Client: An arginine on a helix of my target sits among the CDR3 loops of both antibody chains. The target is ribosome maturation factor RimP from Bacillota, possibly a single domain of it.

Target sequence: MDRALLRDKDFVRFAGEIVDVSLYKAVDGRKAYQGRLVGIEDGKIILTDEQDNRIEFPREQVAKTKLAVIF

Starting Fv, heavy chain (HC) and light chain (LC): VH: QVQLQQPGTELVKPGASVKLSCKASGYTFTSHAMHWVKQRPGQGLEWIGHIYPYFGITNYNEKFKRMATLTVDKSSSTAYMQLSSLTSEDSAVYYCARGMRGDQLIMNYWGQGTSVTVSS VL: EIQMTQTTSSLSASLGDRVTISCRASQDIDNELNWYQQKPDGTVKLLIYYASNLESGVPSRFSGSGSGTDYSLTISNLEQEDIATYFCQQSDSLPLTFGGGTKLEIK

A model of the two together, with the target as the first chain:
């Protein structure tokens, strides 16, 4: 089931889950990111990539965040 | 079996600080938020905040933000809460509680609590 | 901040009774309502989450109901070990907040 994260609490409650993040403008040539949700802090959405590196996006730059569909 | 071990009592003088511990076992420590909850004698429960151990990401109840600091030691699977500038109003039982995977805002396992007494 | 109200602070009932404990939220919390049991020795455990889901290992005589702002915990066939204080808690928004508790006693 595809669920969008709309409120700040959603980024807290779903910590540890895989999410898809869509941006309004490209960052490093990409508008779409997938990673493990860590949370939200100081208005920034925080993920980890496959190498466990921290990736942050200011909330205002993020168009949508959804729980990822994993087959 | 999930267990959260807390010391039973702490005695503290007014104006001092205390660091409370919560040792976790029986689950993957970094996958679950750790919440802290205050209960004054004969009173209800107050949520202080929580920490997600993976990167130490915290969310605080604004009421406690200036006196409480949440940290973790991943190598010992231990969460800590430091309380500073204590007054008699801070005498209470302090619980740690583990967040539920799939919704970290639900506290599905609790420690036995540490009774903190601030005496003048 | 969402305020949670349990208007009954203590309740007396007999063994075998059906007991209902009420909890009201200051705004719609969309079933984001959890119930906890605190035994006299201070031990706390989760009973119900999302208003009506029974936590694993909790006896089926416990049930939860409600929606919007009004929620209830029901204990059927009251047993001696059910002597405790019961707290509701909303997880709809931060900060997380609890009701004041309802102390259940056997008369």
């Amino acid at each position: 089931m595809d669920r969008a994260l709309l409120r700040d609490k959603d980024f807290v409650r779903f910590a540890g889950e895989i999410v898809d993040v869509s941006l309004y403008k490209a960052v490093d040539g990409r508008k779409a990111y997938q990673g493990r949700l860590v949370g939200i802090e100081d208005g920034k959405i925080i993920l980890t990539d496959e190498q466990d590196n921290r990736i942050e996006f200011p909330r205002e730059q993020v168009a949508k965040t959804k729980l990822a569909v994993i087959f | 079996q999930v267990q959260l071990q807390q010391p039973g009592t702490e005695l503290v003088k007014p104006g001092a600080s205390v660091k409370l511990s919560c040792k976790a076992s029986g689950y993957t420590f970094t996958s679950h938020a750790m919440h802290w909850v205050k209960q004054r004698p004969g009173q209800g429960l107050e949520w202080i905040g929580h920490i997600y151990p993976y990167f130490g990401i915290t969310n605080y109840n604004e009421k406690f933000k200036r006196m409480a600091t949440l940290t973790v030691d991943k190598s010992s699977s231990t969460a800590y809460m430091q309380l500073s500038s204590l007054t008699s109003e801070d005498s209470a039982v302090y619980y740690c509680a583990r967040g539920m995977r799939g919704d970290q805002l639900i506290m599905n396992y609790w420690g036995q609590g540490t009774s903190v007494t601030v005496s003048s | 901040e969402i305020q949670m109200t349990q208007t009954t602070s203590s309740l007396s009932a007999s063994l075998g009774d059906r007991v209902t404990i009420s909890c009201r939220a200051s705004q719609d919390i969309d079933n984001e309502l959890n119930w906890y049991q605190q035994k006299p020795d201070g031990t706390v455990k989760l009973l119900i989450y999302y208003a009506s889901n029974l936590e694993s290992g909790v006896p089926s005589r416990f049930s939860g109901s409600g929606s919007g702002t009004d929620y209830s915990l029901t204990i059927s066939n009251l047993e001696q070990e059910d002597i405790a204080t019961y707290f509701c808690q909303q997880s709809d928004s931060l900060p997380l907040t609890f009701g004041g508790g309802t102390k259940l006693e056997i008369k």

Consultant: That is Arg13, and beside its helix lie strands carrying Val38 and Thr48. Numbering is sequential along each chain; antibody residues carry HC or LC, and unmarked ones are the target's. All structures and outcomes here are computed predictions, untested by experiment.

Client: Take HC D103T with LC S93G. HC Asp103 forms a salt bridge with Arg13, while LC Ser93 only grazes Arg7 and Lys9.

Consultant: The pair is predicted to be severely harmful, and the antibody has no reliable placement. Losing the salt bridge is a plausible cause, though the mutations aren't separated.

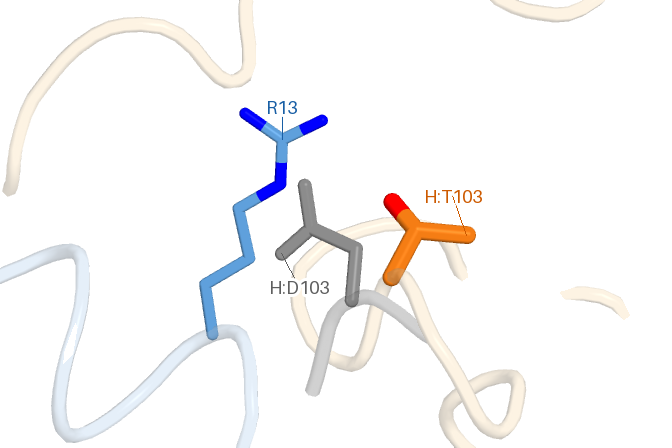
HC D103T beside Arg13, with the old side chain gray, the new one orange and the target blue. Here and below, any dashes link polar atoms that lie close in one sampled model; the description keeps to bonds found in a majority of the models.

Client: What about HC F55W with LC D92W? HC Phe55 rests against Val38, Thr48 and Arg54. LC Asp92 holds Arg7 and Lys9 through salt bridges and backbone hydrogen bonds.

Consultant: This variant scores far below the start, with its position on the target uncertain. Either tryptophan might be too bulky.

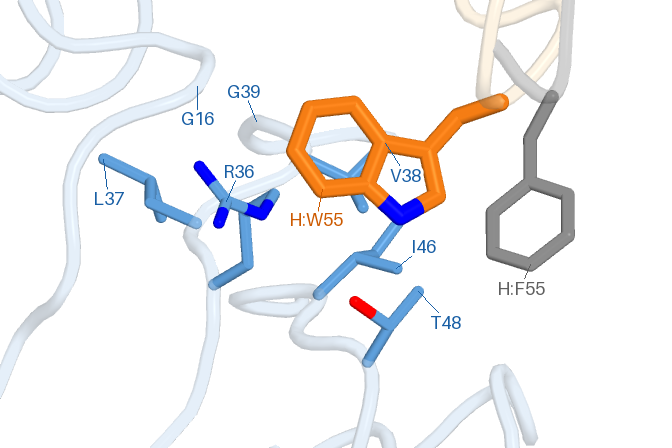
HC F55W, laid onto the earlier pose, near Val38, Ile46 and Thr48.

Client: And LC S93F, replacing the serine that skims Arg7 and Lys9?

Consultant: It is predicted to be neutral. The ring merely brushes Arg7, so it probably buries little surface.

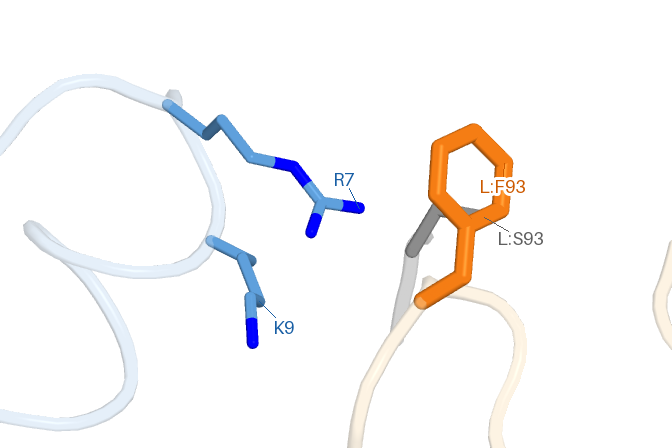
LC S93F with Arg7 and Lys9.

Client: HC Leu105 leans on Arg13. How does HC L105F fare?

Consultant: It scores level with the start and isn't kept. The ring reaches Lys9 and Val12 as well as Arg13, but LC Glu32 loses its salt bridge to Lys9, and LC Asp92 lets go of Arg7. Gains and losses may cancel.

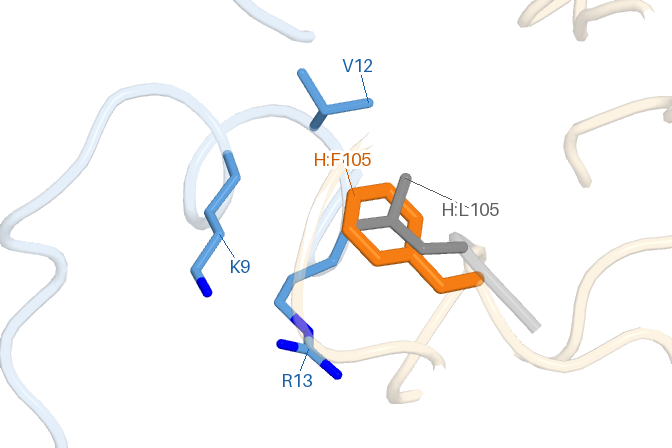
HC L105F with Lys9, Val12 and Arg13.

Client: LC D92G removes the side chain that pairs with Arg7 and Lys9.

Consultant: That is predicted to be harmless. The salt bridges go, while a backbone hydrogen bond to Lys9 stays. Exposed charge pairs often add little, since water competes for them.

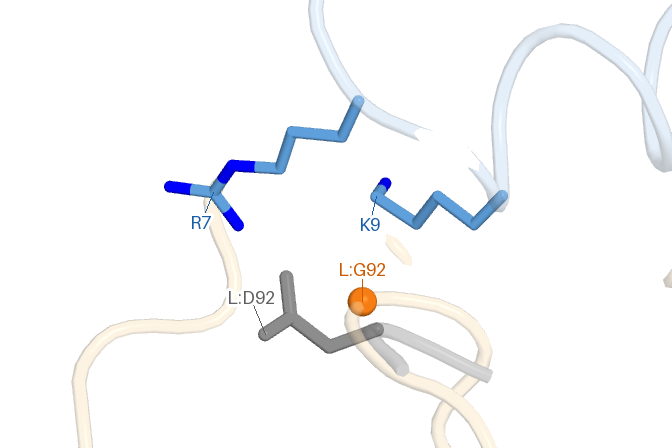
LC D92G with Arg7 and Lys9.

Client: And LC D92N, an amide facing those same basic residues?

Consultant: Predicted to be neutral too. The backbone bond to Lys9 persists, and LC Glu32 picks up a salt bridge with Arg7. The charge at this position looks dispensable.

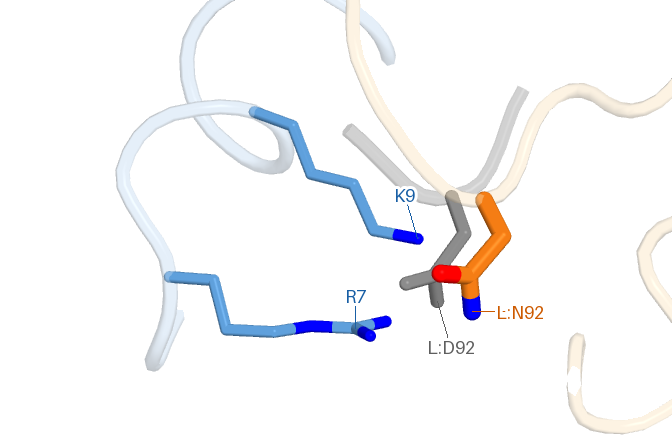
LC D92N with Arg7 and Lys9.

Client: What does HC D103P do, replacing the aspartate paired with Arg13?

Consultant: It is predicted to be strongly deleterious, leaving no trustworthy binding arrangement. Proline removes the charge and restricts the backbone, and either could disrupt the loop's fit.

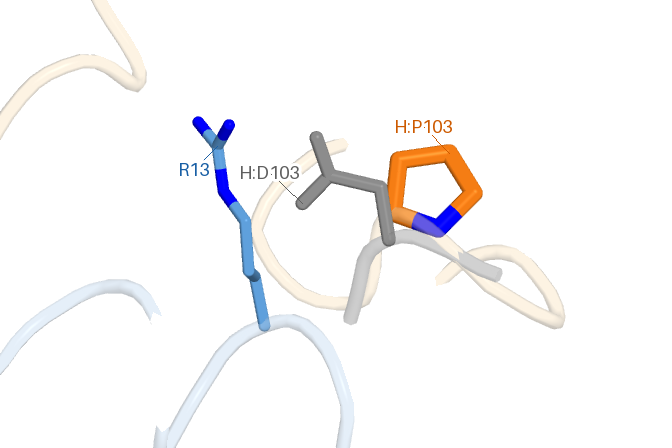
HC D103P, laid onto the earlier pose, beside Arg13.

Client: Suppose that partner of Arg13 becomes histidine, HC D103H.

Consultant: The variant scores below the start. Histidine still lies against Arg13 and hydrogen-bonds to it, but the salt bridge is gone, as is the backbone bond from LC Asp92 to Arg7. A neutral hydrogen bond seems an incomplete substitute for the carboxylate.

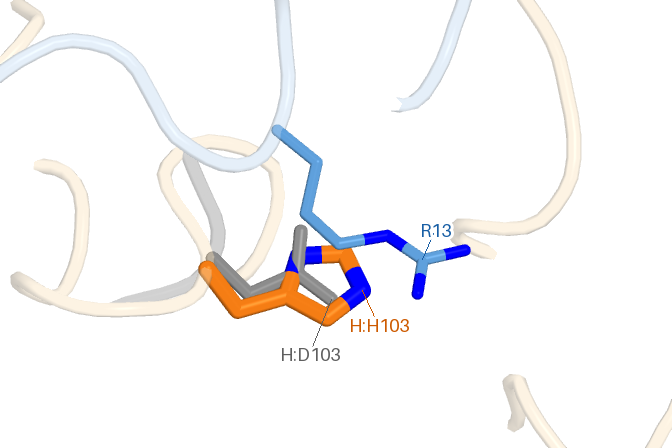
HC D103H beside Arg13.

Client: Consider HC G102R with HC L105N. The glycine lightly contacts Arg13, Phe14 and Glu17, and the leucine lies against Arg13.

Consultant: Together they are predicted to be harmful. The antibody shifts, with HC Arg102 reaching Leu67 and the backbones of Met1 and Ala68, while its own backbone bonds to Glu17. HC Asn105 still meets Arg13, but CDR-H2 loses contacts with Val38, Thr48 and Arg54 and gains Arg36. Accommodating the long arginine may cause the shift, though neither mutation is isolated.

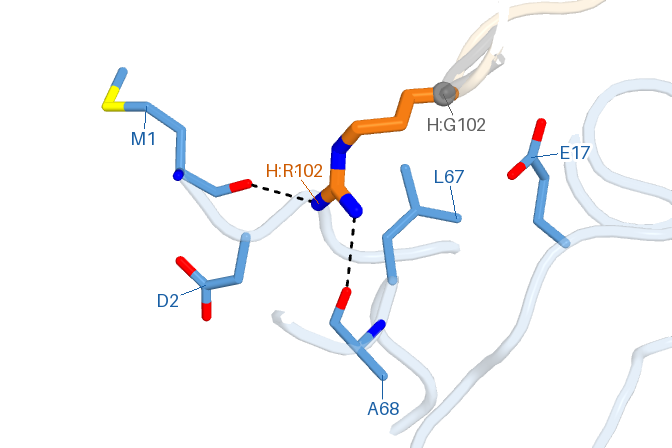
HC G102R, with the old binder laid onto the new pose, near Met1, Glu17, Leu67 and Ala68.

Client: How about HC Y54A with HC D103I? The tyrosine covers Val38, Thr48 and Asp52, hydrogen-bonding to the last, and the aspartate pairs with Arg13.

Consultant: This scores far below the start, and no dependable complex emerges. That fits the other replacements of HC Asp103, but the alanine may contribute.

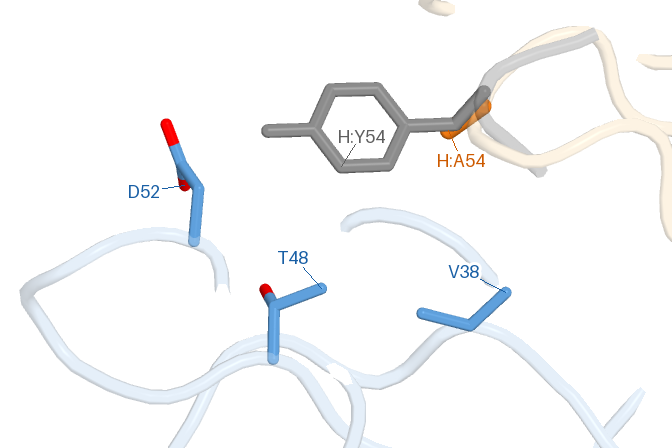
HC Y54A with Val38, Thr48 and Asp52.

Client: Now HC Y52H with LC L94N. HC Tyr52 sits against Ala15 and Val38; LC Leu94 has no consistent target contact.

Consultant: The prediction is that the pair is deleterious. Histidine only grazes Ala15 and Gly16, and the asparagine stays off the target. A smaller, more polar ring probably covers this nonpolar patch less well, although the LC mutation could act indirectly.

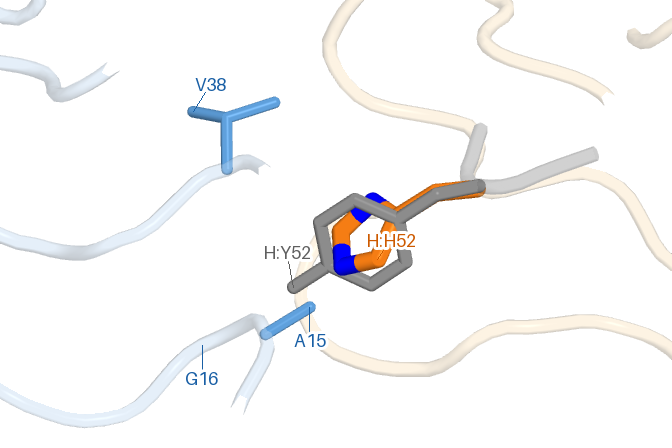
HC Y52H with Ala15, Gly16 and Val38.

Client: HC Y54L replaces the tyrosine that contacts Val38 and Thr48 and bonds to Asp52.

Consultant: It is predicted to be beneficial, making this the best design so far. Leucine touches Val38 and Thr48 only lightly and loses the hydrogen bond. The contacts don't explain the gain, but the bond to Asp52 appears unnecessary.

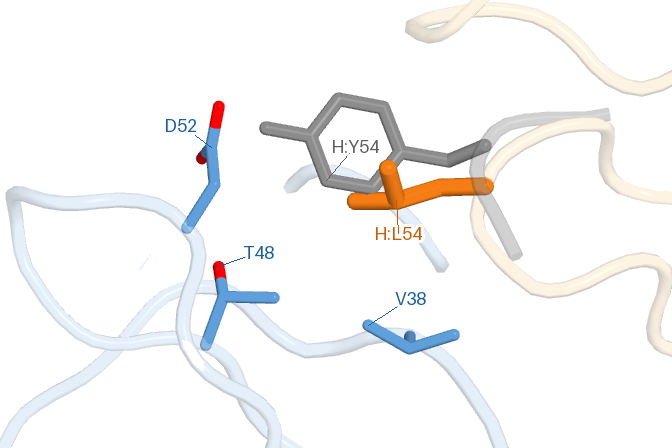
HC Y54L with Val38, Thr48 and Asp52.

Client: On that design, take HC Y52F with LC E32Y. HC Tyr52 contacts Ala15 and Val38 and now bonds to the Gly16 backbone. LC Glu32 forms salt bridges with Lys9 and Arg13.

Consultant: The variant scores above the best design so far, and both mutations carry forward. HC Phe52 covers Ala15, Gly16 and Val38, and LC Tyr32 lies against Arg13. HC Leu54 settles onto Val38, while the backbones of LC Ser91 and LC Asp92 gain hydrogen bonds to Arg13. Aromatic rings suit both nonpolar patches and arginine's flat end, so either mutation could be responsible.

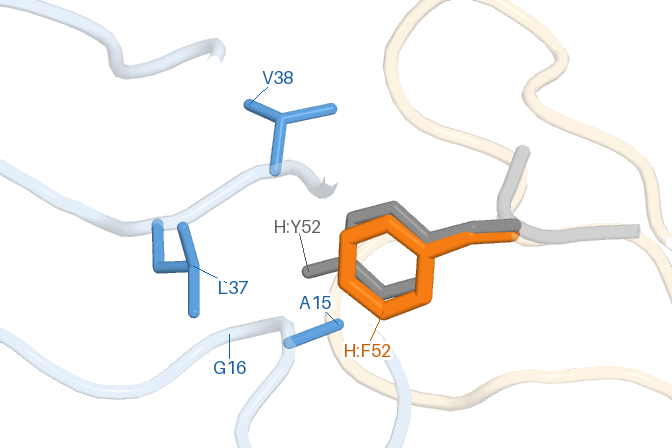
HC Y52F with Ala15, Gly16, Leu37 and Val38.

Client: HC Phe55 now spans Val38, Ile46, Thr48 and Arg54. What happens with HC F55T?

Consultant: It is predicted to be very harmful. Threonine keeps only Val38. HC Phe52 slips off Gly16 and Val38 toward Val12, and HC Leu54 loses Val38 too. A large hydrophobic side chain here probably steadies the whole loop.

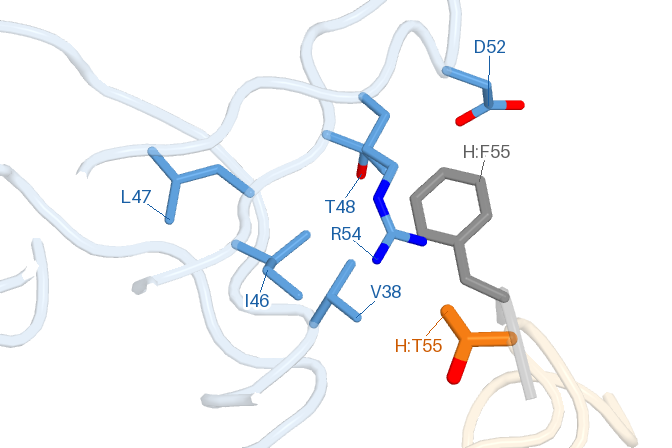
HC F55T with Val38, Ile46, Thr48 and Arg54.

Client: And LC Y32A with LC D92E? The tyrosine flanks Arg13. The aspartate pairs with Lys9, and its backbone bonds to Lys9 and Arg13.

Consultant: That scores below the best design so far. Alanine makes no lasting contact. Glutamate forms salt bridges with Arg7 and Lys9, but the backbone bonds to Arg13 from it and LC Ser91 disappear. Since LC position 92 tolerated earlier single mutations, I suspect the missing ring, without proof.

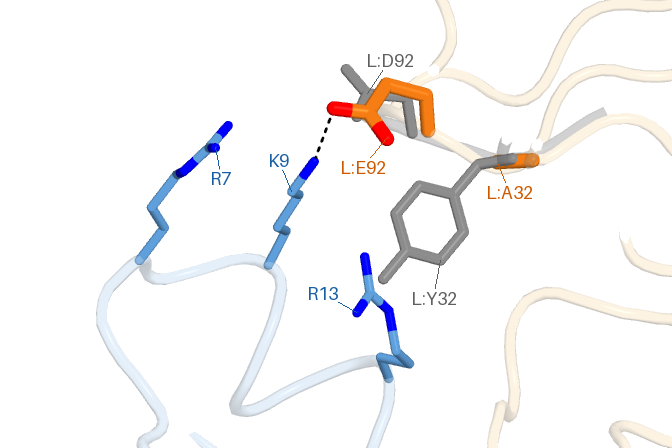
LC Y32A and LC D92E with Arg7, Lys9 and Arg13.

Client: HC Ile57 makes glancing contact with Val38, Ile40, Glu41, Ile46 and Arg54. What of HC I57R?

Consultant: The mutation is predicted to be highly deleterious. Arginine forms a salt bridge with Glu41, yet HC Phe55 loses Ile46. A long, charged side chain may disturb the nonpolar packing or sit poorly near Arg54, though these contacts hardly explain so large a drop.

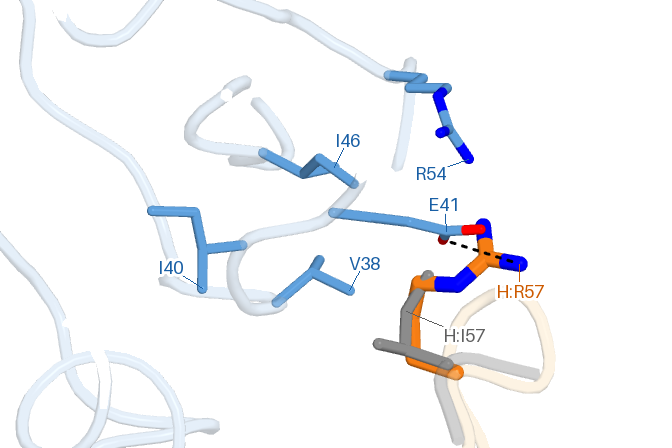
HC I57R with Val38, Ile40, Glu41, Ile46 and Arg54.

Client: HC F55L puts leucine where the ring meets Val38, Ile46, Thr48 and Arg54.

Consultant: It is predicted to be harmless, with no gain, so phenylalanine stays. Leucine keeps those contacts except Ile46. Set beside threonine, this suggests that hydrophobic bulk matters more than aromaticity.

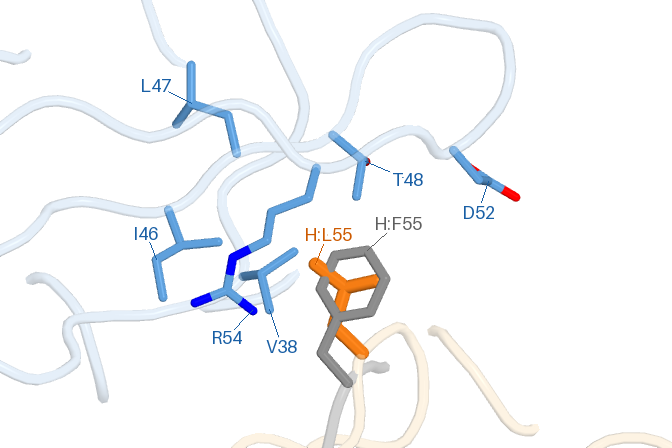
HC F55L with Val38, Ile46, Thr48 and Arg54.

Client: What about HC L105F in the current design, where the leucine still leans on Arg13?

Consultant: Here it is predicted to be helpful and is kept. The ring again reaches Lys9, Val12 and Arg13, and LC Ser93 gains a hydrogen bond to Lys9. The salt bridges it cost earlier are already absent, which may be why the same mutation now pays off.

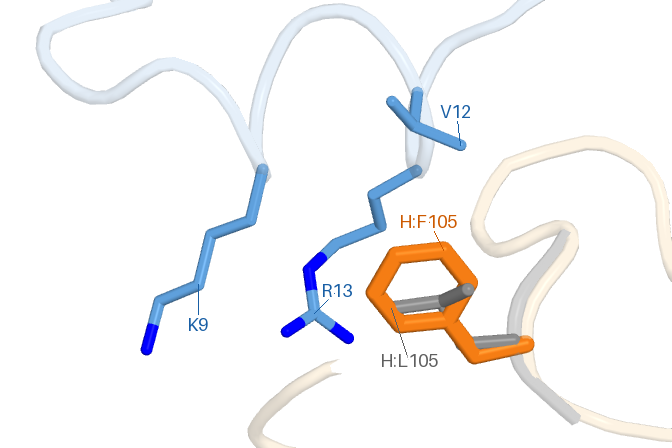
HC L105F with Lys9, Val12 and Arg13.

Client: Which design comes out best overall?

Consultant: That one, combining HC Y52F, HC Y54L, HC L105F and LC E32Y. It scores far above the start, and its interface is confidently predicted.

Final sequences: VH: QVQLQQPGTELVKPGASVKLSCKASGYTFTSHAMHWVKQRPGQGLEWIGHIFPLFGITNYNEKFKRMATLTVDKSSSTAYMQLSSLTSEDSAVYYCARGMRGDQFIMNYWGQGTSVTVSS VL: EIQMTQTTSSLSASLGDRVTISCRASQDIDNYLNWYQQKPDGTVKLLIYYASNLESGVPSRFSGSGSGTDYSLTISNLEQEDIATYFCQQSDSLPLTFGGGTKLEIK

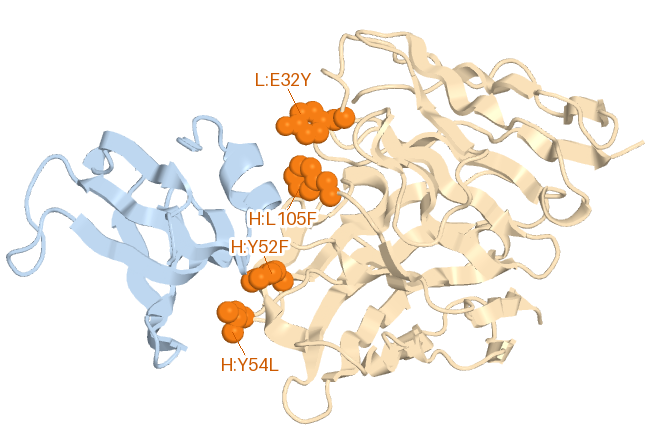
The final complex, with the target pale blue, the antibody pale orange and the changed side chains as orange spheres.

Client: So what does this target want from a binder?

Consultant: The predictions favor surrounding Arg13, with aspartate at HC 103 for the salt bridge, phenylalanine at HC 105, and probably tyrosine at LC 32. Backbone hydrogen bonds from HC Gln104, LC Ser91 and LC Asp92 complete the enclosure. Nearby, HC Arg101 pairs with Glu17, though it was never varied.

Around Val38 they favor hydrophobic side chains: probably phenylalanine at HC 52, leucine at HC 54, and phenylalanine or leucine at HC 55. LC 92 and LC 93 look more forgiving.

They argue against replacing HC Asp103, putting a small polar residue at HC 55, or placing arginine at HC 57 and possibly HC 102. An extra salt bridge at the rim is no guarantee of better predicted binding, especially if it loosens the contacts around Arg13 or Val38.